User: Which surface of the NifB/NifX family molybdenum-iron cluster-binding protein from Cetobacterium sp. does this nanobody cover?

Target: MKSLRIACPTNDGIILDSQFYGCKNFKVFVVENNKLVDTYLLTPPVYEHGKMPEFLVAEKINIVISGPIGEATLNFLKQHKVELFYGLEGVMVDLIRLYLIHDLKSIGEPYNHKNYKEYIK

Starting nanobody: EVQLVESGGGLVQPGRSLTLSCAASGFTLNSNSLGWYRQAPGKQRELVAAIDIFSTYYADSVKGRFTISRDNAKNSIYLQMNSLRPEDTALYYCARFVQVSGSRYKIYWGQGTQVTVSS

Modelled complex:
Amino acid sequence: MKSLRIACPTNDGIILDSQFYGCKNFKVFVVENNKLVDTYLLTPPVYEHGKMPEFLVAEKINIVISGPIGEATLNFLKQHKVELFYGLEGVMVDLIRLYLIHDLKSIGEPYNHKNYKEYIK
Amino acid sequence: EVQLVESGGGLVQPGRSLTLSCAASGFTLNSNSLGWYRQAPGKQRELVAAIDIFSTYYADSVKGRFTISRDNAKNSIYLQMNSLRPEDTALYYCARFVQVSGSRYKIYWGQGTQVTVSS
């Protein structure tokens, strides 16, 4: 049995926010025995480049589900053994259900310094 | 066919209450995520309240005044609006969020019901 914490950026507590940086909250879904058993909200620190991934690691997050993500963030989370599913959008609860049945997959590629303005606004 | 039909809008004075209803057909409410949006003249449609299997959400402008609820037996959701203000004047839409795939979702809209808060 393992307790997993899955964090999703959101502004409304229902829909996945496309902005990993600058989201109002992260909603954390707590999974035990492959079942969703609880949720809670995290208020991230004031936006500062690089601080969001450190915050999530400090909060013991195991998995992140997000929309578009930068290469640097992907690499940082991977280095700290945080699994990342990126390029997603929609209803967070339904994305968690897709994860639980092993049907959640990242979409597209991480952005970089050349194209990041197409994704961050 | 999925349909959402709103009712209960009207003209009310500031400080009064109103209950909006949204009857759903073509699907069962149970585990679906639903919400209420509103659109004031000249503004973008905004999420006011939402409900999923675990939680409810309220926009900051309505917290403490509005309550979303669900009645599965009537296949309906409701928005109880208390302490109404002129700023709450808008066309109110029921919405259903449907996840199509890991990267796609759709919002199904009702036709809307007008709420006007004026002296």

Model: It covers a hydrophobic patch around target I14, I15 and V91, bordered by charged residues. The binder's CDR2 loop lies by target D12, K27, L36 and V37, while CDR3 follows target E89 to L95. Numbering runs sequentially along each chain. All structures and binding effects here come from computation rather than measurement.

User: Characterise the binding outcome of D to A at position 52 with F to K at 54.

Model: Predicted binding is greatly impaired, and the starting nanobody remains the working design. Binder D52 forms a salt bridge with target K27, and F54 rests on target L36 and V37. The variant cannot be placed reliably, plausibly because it gives up both a matched charge and a hydrophobic contact.

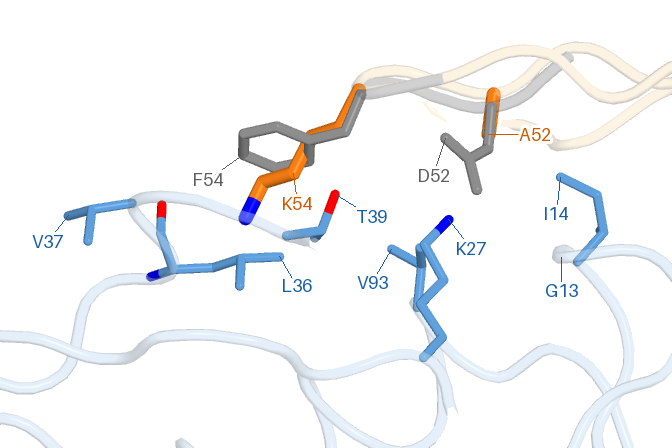
D to A at 52 and F to K at 54 are laid onto the earlier pose, old side chains gray and new orange, with target residues including K27, L36 and V37 in blue. In every panel, a dashed line is a polar contact in that particular model; the text follows the consensus of the predictions, so the two can differ.

User: With F to I at position 97 and Y to D at 105, is the variant predicted to bind less well?

Model: Yes, far less well. These CDR3 rings together cover target I14, I15 and E89 to V91. No dependable pose emerges without them, suggesting that a smaller branched side chain and an acid cover this patch poorly.

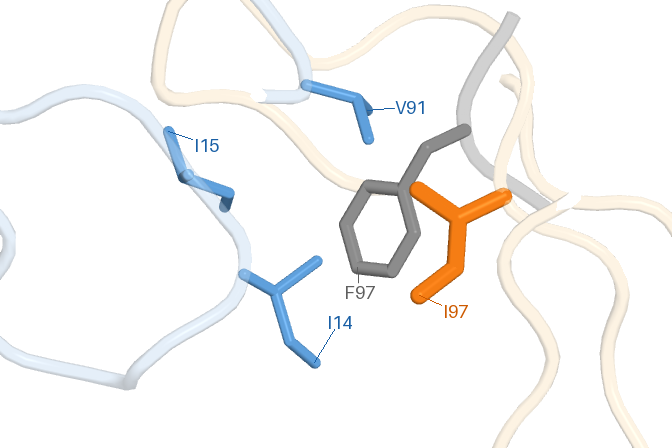
F to I at 97 is shown with target I14, I15 and V91.

User: Is the interaction likely to be reinforced by S to G at position 31 and G to F at 102?

Model: Yes, it is predicted to strengthen, and this becomes the working design. In CDR1, S31 only grazes target R97, whereas G31 hydrogen-bonds to it through the backbone. In CDR3, G102 makes little contact, but F102 lies against target L88, L98, D103 to K105 and I107, and forms a backbone hydrogen bond with target E89. Filling that partly hydrophobic space probably helps, though either mutation could contribute.

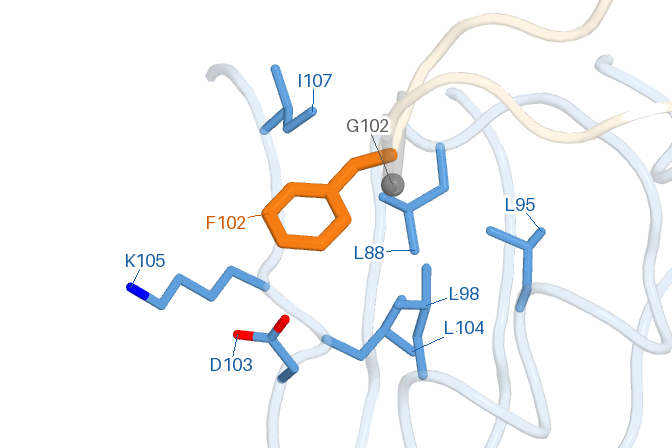
G to F at 102 is shown among target L88, L98, L104 and I107.

User: What is the binding outcome of Q to V at position 99 with Y to W at 105?

Model: Modelled binding is severely impaired, with no reliable pose. Binder Q99, in CDR3, hydrogen-bonds to the backbone of target E89 and V91, which valine's side chain cannot do. Tryptophan may also be too bulky where binder Y105 meets target I15 and G90.

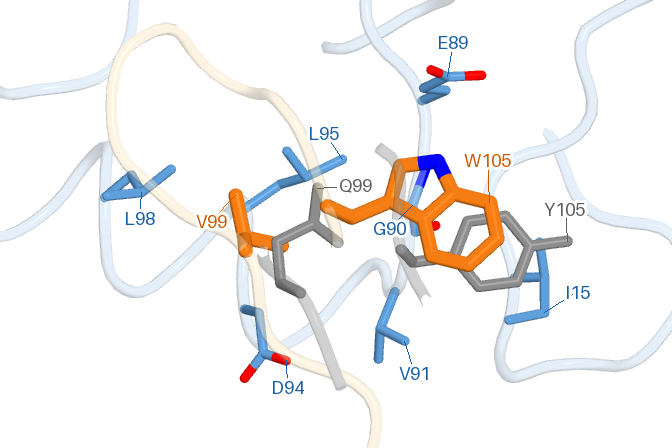
Q to V at 99 and Y to W at 105 appear beside target I15 and E89 to V91.

User: Do F to L at position 97 and Y to R at 105 weaken predicted binding?

Model: Yes, greatly. In the working design, F97 touches target I14 and I15, and Y105 touches target I15 and G90. The variant has no trustworthy placement. Leucine is still hydrophobic, so ring shape may matter, but arginine's charge beside a nonpolar patch could also be responsible.

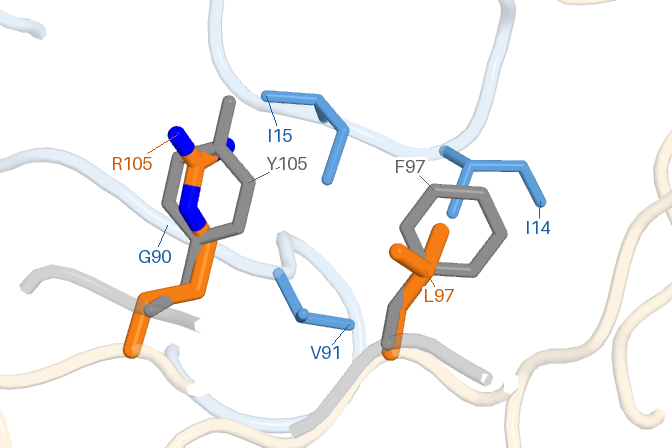
F to L at 97 and Y to R at 105 appear with target I14, I15, G90 and V91.

User: Are A to D at position 50 and S to L at 55 likely to reinforce the interaction?

Model: No, they are expected to undermine it. Binder D50 keeps alanine's contact with target I14 but brings a negative charge near target D12. Binder L55 leans on target K27 and Y40, giving up serine's hydrogen bond to that lysine. Repulsion and the missing bond may outweigh the added CDR2 packing.

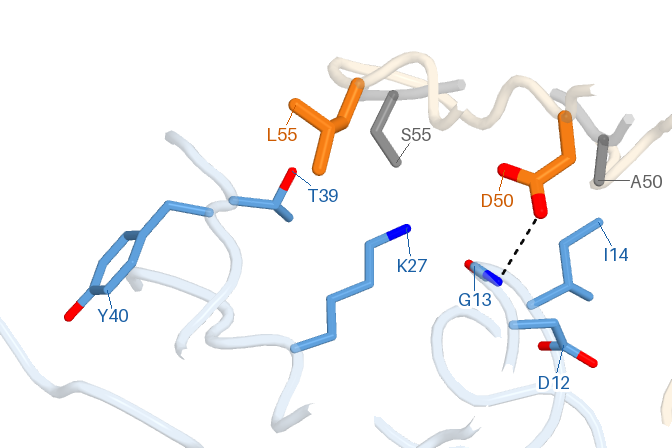
A to D at 50 and S to L at 55 are shown near target D12, I14, K27 and Y40.

User: Characterise the effect of G to Y at position 31 with Q to L at 99.

Model: Computed binding falls sharply, and the variant's pose is uncertain. Leucine is about glutamine's size but cannot reproduce its side-chain bonds to the target backbone. Tyrosine might also disturb the bond between binder G31 and target R97.

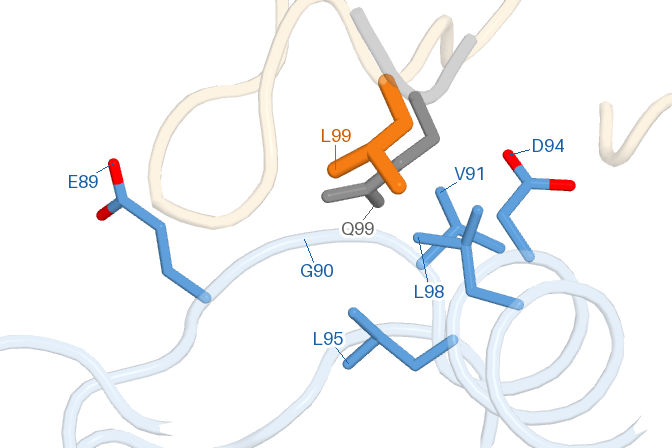
Q to L at 99 is shown with target E89, V91, D94 and L95.

User: With Y to R at position 57 and Q to Y at 99, is weaker binding expected?

Model: Yes, much weaker. Binder Y57, in CDR2, lies on target D12, where arginine might seem a good charge match, yet no convincing pose results. A rigid tyrosine may fit poorly where binder Q99 reaches the target backbone.

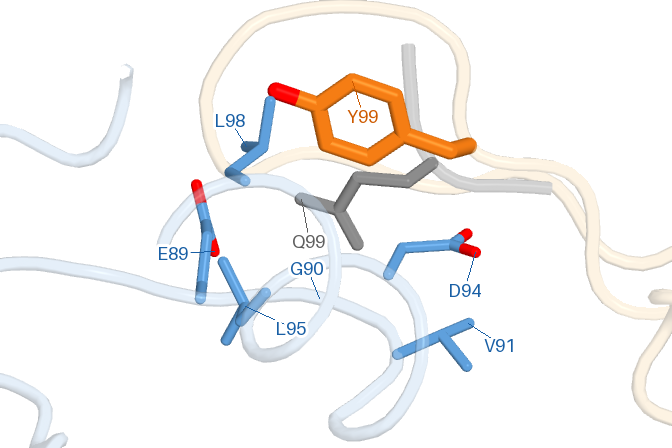
Q to Y at 99 appears beside target E89, V91, D94 and L98.

User: Is the interaction likely to gain from A to S at position 50 with Y to D at 105?

Model: No, it is predicted to weaken. Binder S50 still touches target I14 and adds a hydrogen bond to the backbone of target D12. Binder D105 meets target I15 and G90 as tyrosine does, but holding an acid against that nonpolar surface probably costs more than the new bonding returns.

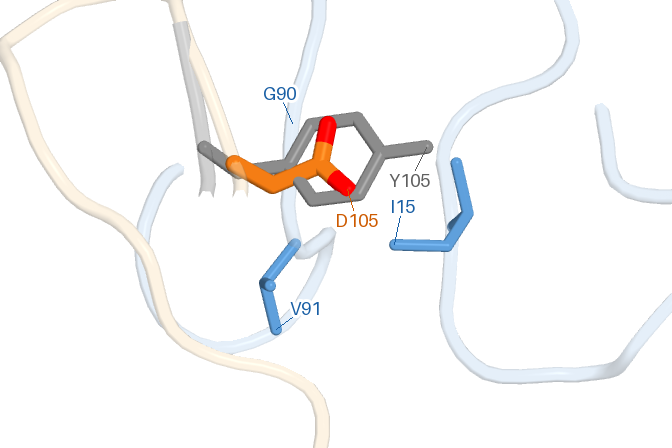
Y to D at 105 is shown against target I15, G90 and V91.

User: How does binding fare with Y to W at position 57 and F to L at 102?

Model: Predicted binding improves, and both mutations join the working design. Binder W57 rests on target D12, as tyrosine does. Binder L102 loses target L98 and D103 but retains the other packing and the backbone bond to target E89. The contacts alone do not explain the gain, though a broader ring at 57 or an easier fit at 102 might.

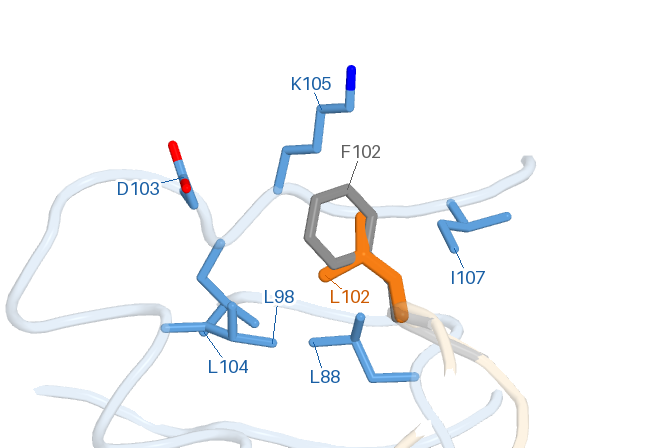
F to L at 102 appears among target L88, L98, L104 and I107.

User: Does the variant with F to N at position 54 and L to Y at 102 bind less well in the predictions?

Model: Yes, far less well. Binder F54 covers target L36 to T39, a stretch that asparagine only brushes. Binder Y102 gains hydrogen bonds to target D103 but loses target L88, L104 and the backbone bond to E89. The new polar contacts seem a poor exchange.

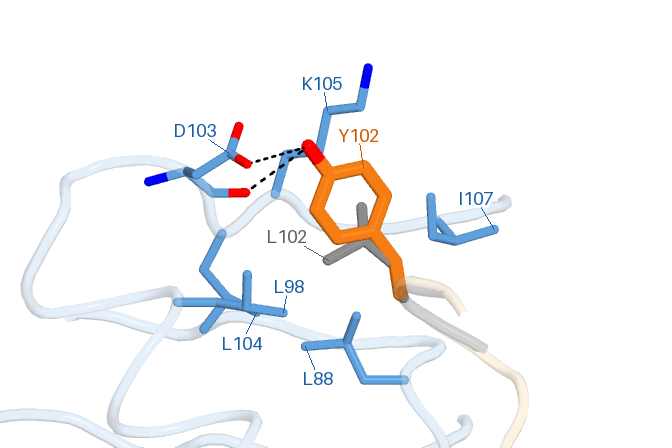
L to Y at 102 is shown with target L88, D103 and L104.

User: Are L to F at position 102 and S to F at 103 likely to strengthen the interaction?

Model: No, the modelled interaction weakens. Binder F103 settles on target I107, which serine hardly reaches, but F102 lacks leucine's contacts with target L88, L104 and I107 and its bond to target E89. Phenylalanine at 102 makes those contacts when serine is next door, so adjacent rings may crowd each other.

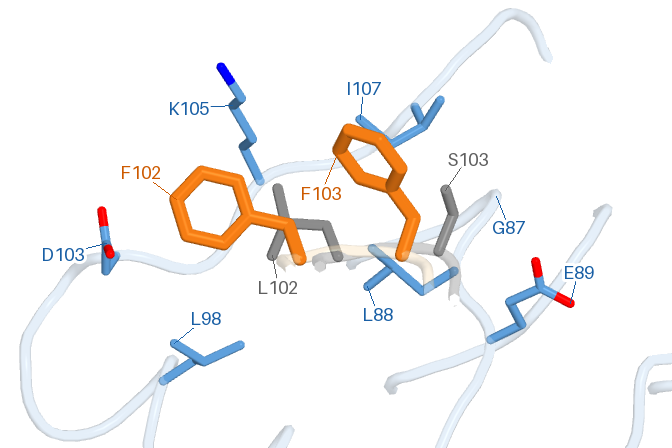
L to F at 102 and S to F at 103 appear near target L88, E89 and I107.

User: Characterise the outcome of F to Y at position 97 with Q to Y at 99.

Model: Predicted binding is heavily impaired. Binder Y97 preserves the contacts with target I14, I15 and V91. Binder Y99 lies on target D94 and L98 without glutamine's hydrogen bonds, and L102 loses its bond to target E89. This points toward position 99, although the pair does not isolate it.

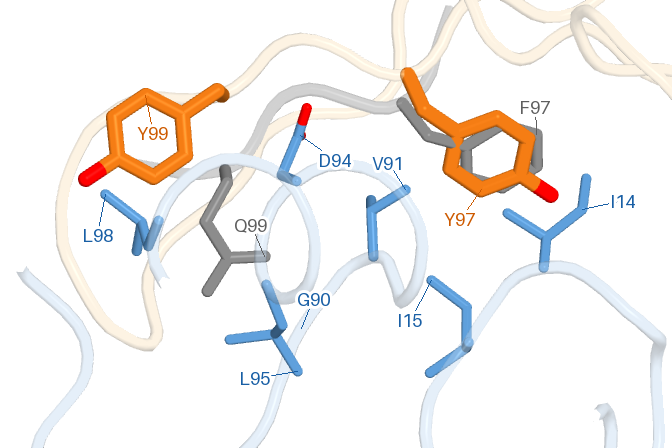
F to Y at 97 and Q to Y at 99 are shown with target I14, I15, V91 and D94.

User: Is binding expected to be weaker with F to I at position 54 and S to T at 103?

Model: No, it is expected to be stronger, and both mutations are carried forward. Binder I54 keeps target L36 to D38 while releasing T39. Binder T103 sits against target I107, which serine only skims. Threonine's extra methyl group may help, and the gain comes despite binder Q99 losing its backbone bond to target D94.

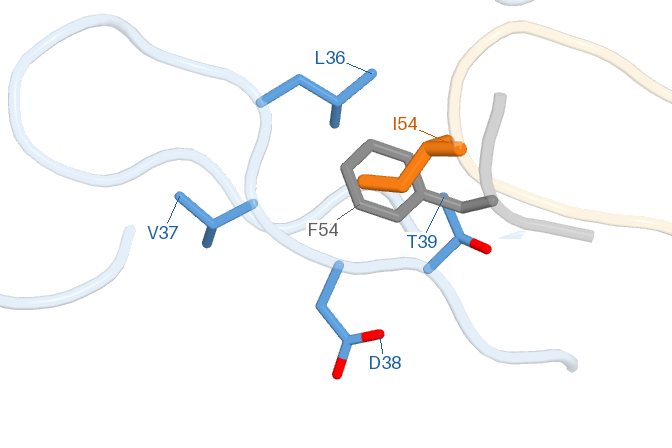
F to I at 54 appears alongside target L36 to T39.

User: Is the interaction likely to be reinforced by W to R at position 57 and T to K at 103?

Model: No, the predictions have it undermined, even though binder K103 adds a salt bridge to target E89. Binder R57 trades tryptophan's contact with target G13 for a bond to the backbone of target D12, but brings positive charge near target K24. That lysine's salt bridge to binder framework residue D60 disappears, which may help explain the loss.

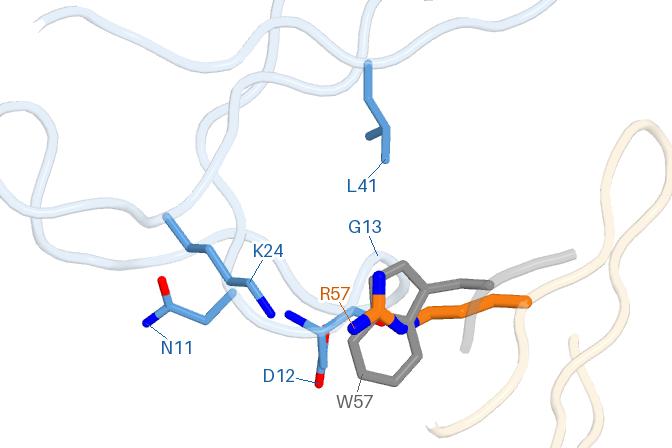
W to R at 57 is shown near target D12, G13 and K24.

User: What happens to binding with S to F at position 33 and Q to G at 99?

Model: Computed binding drops steeply, with no reliable placement. Glycine removes the side chain that bonds to target E89 and V91. Binder S33, in CDR1, sits at the fringe of target I14, V91 and V93, where phenylalanine may lack room.

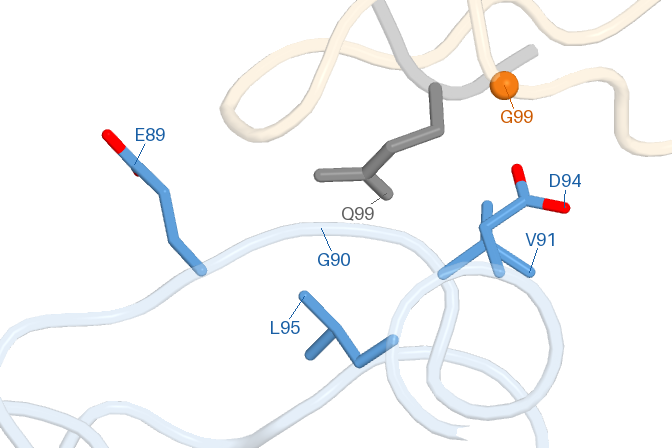
Q to G at 99 appears with target E89 to V91, D94 and L95.

User: Do S to G at position 55 and T to S at 103 reduce predicted binding?

Model: Yes, they reduce it. Binder G55 loses serine's hydrogen bond to target K27 and makes no consistent contact, while S103 only grazes target I107. Both mutations trim away small contacts that appear useful.

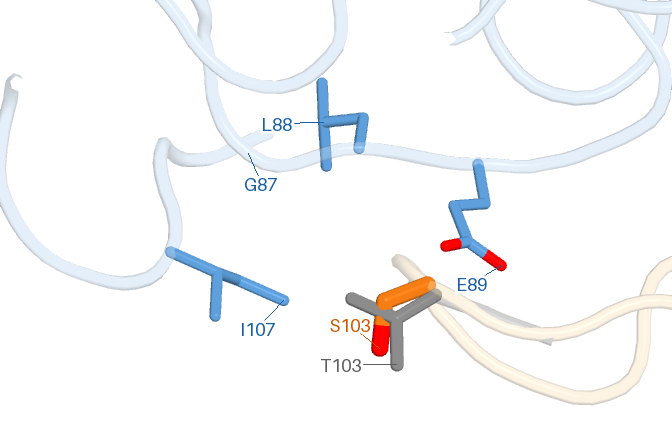
T to S at 103 is shown beside target G87, E89 and I107.

User: Which design comes out best overall?

Model: It is the working design carrying S to G at 31, F to I at 54, Y to W at 57, G to L at 102 and S to T at 103. Its predicted binding is far better than the starting nanobody's, and its interface is modelled with confidence.

Final nanobody: EVQLVESGGGLVQPGRSLTLSCAASGFTLNGNSLGWYRQAPGKQRELVAAIDIISTWYADSVKGRFTISRDNAKNSIYLQMNSLRPEDTALYYCARFVQVSLTRYKIYWGQGTQVTVSS

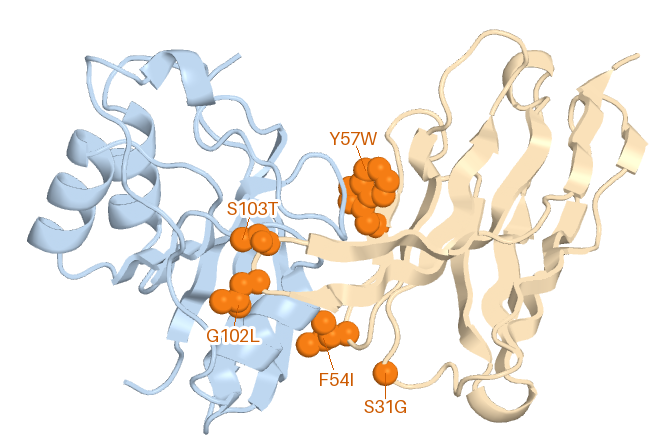
The whole final complex shows the target in pale blue and the binder in pale orange, with side chains that differ from the start as orange spheres.

User: What does this target want from a binder?

Model: In CDR3, the predictions favor glutamine at 99, bonding to the backbone of target E89 and V91, with phenylalanine at 97 and tyrosine at 105 covering the patch around target I15. They also favor a hydrophobic side chain such as leucine at 102 and compact threonine at 103, both against target I107.

In CDR2, they favor a hydrophobic residue at 54, an aromatic ring at 57, and D52 and S55 as partners for target K27. Elsewhere, binder G31 bonds to target R97, and binder D60 pairs with target K24.

They disfavor replacing binder Q99 or F97, putting acids at 50 or 105, placing arginine at 57, and setting rings at both 102 and 103. Because the mutations come in pairs, each single-position preference remains an inference.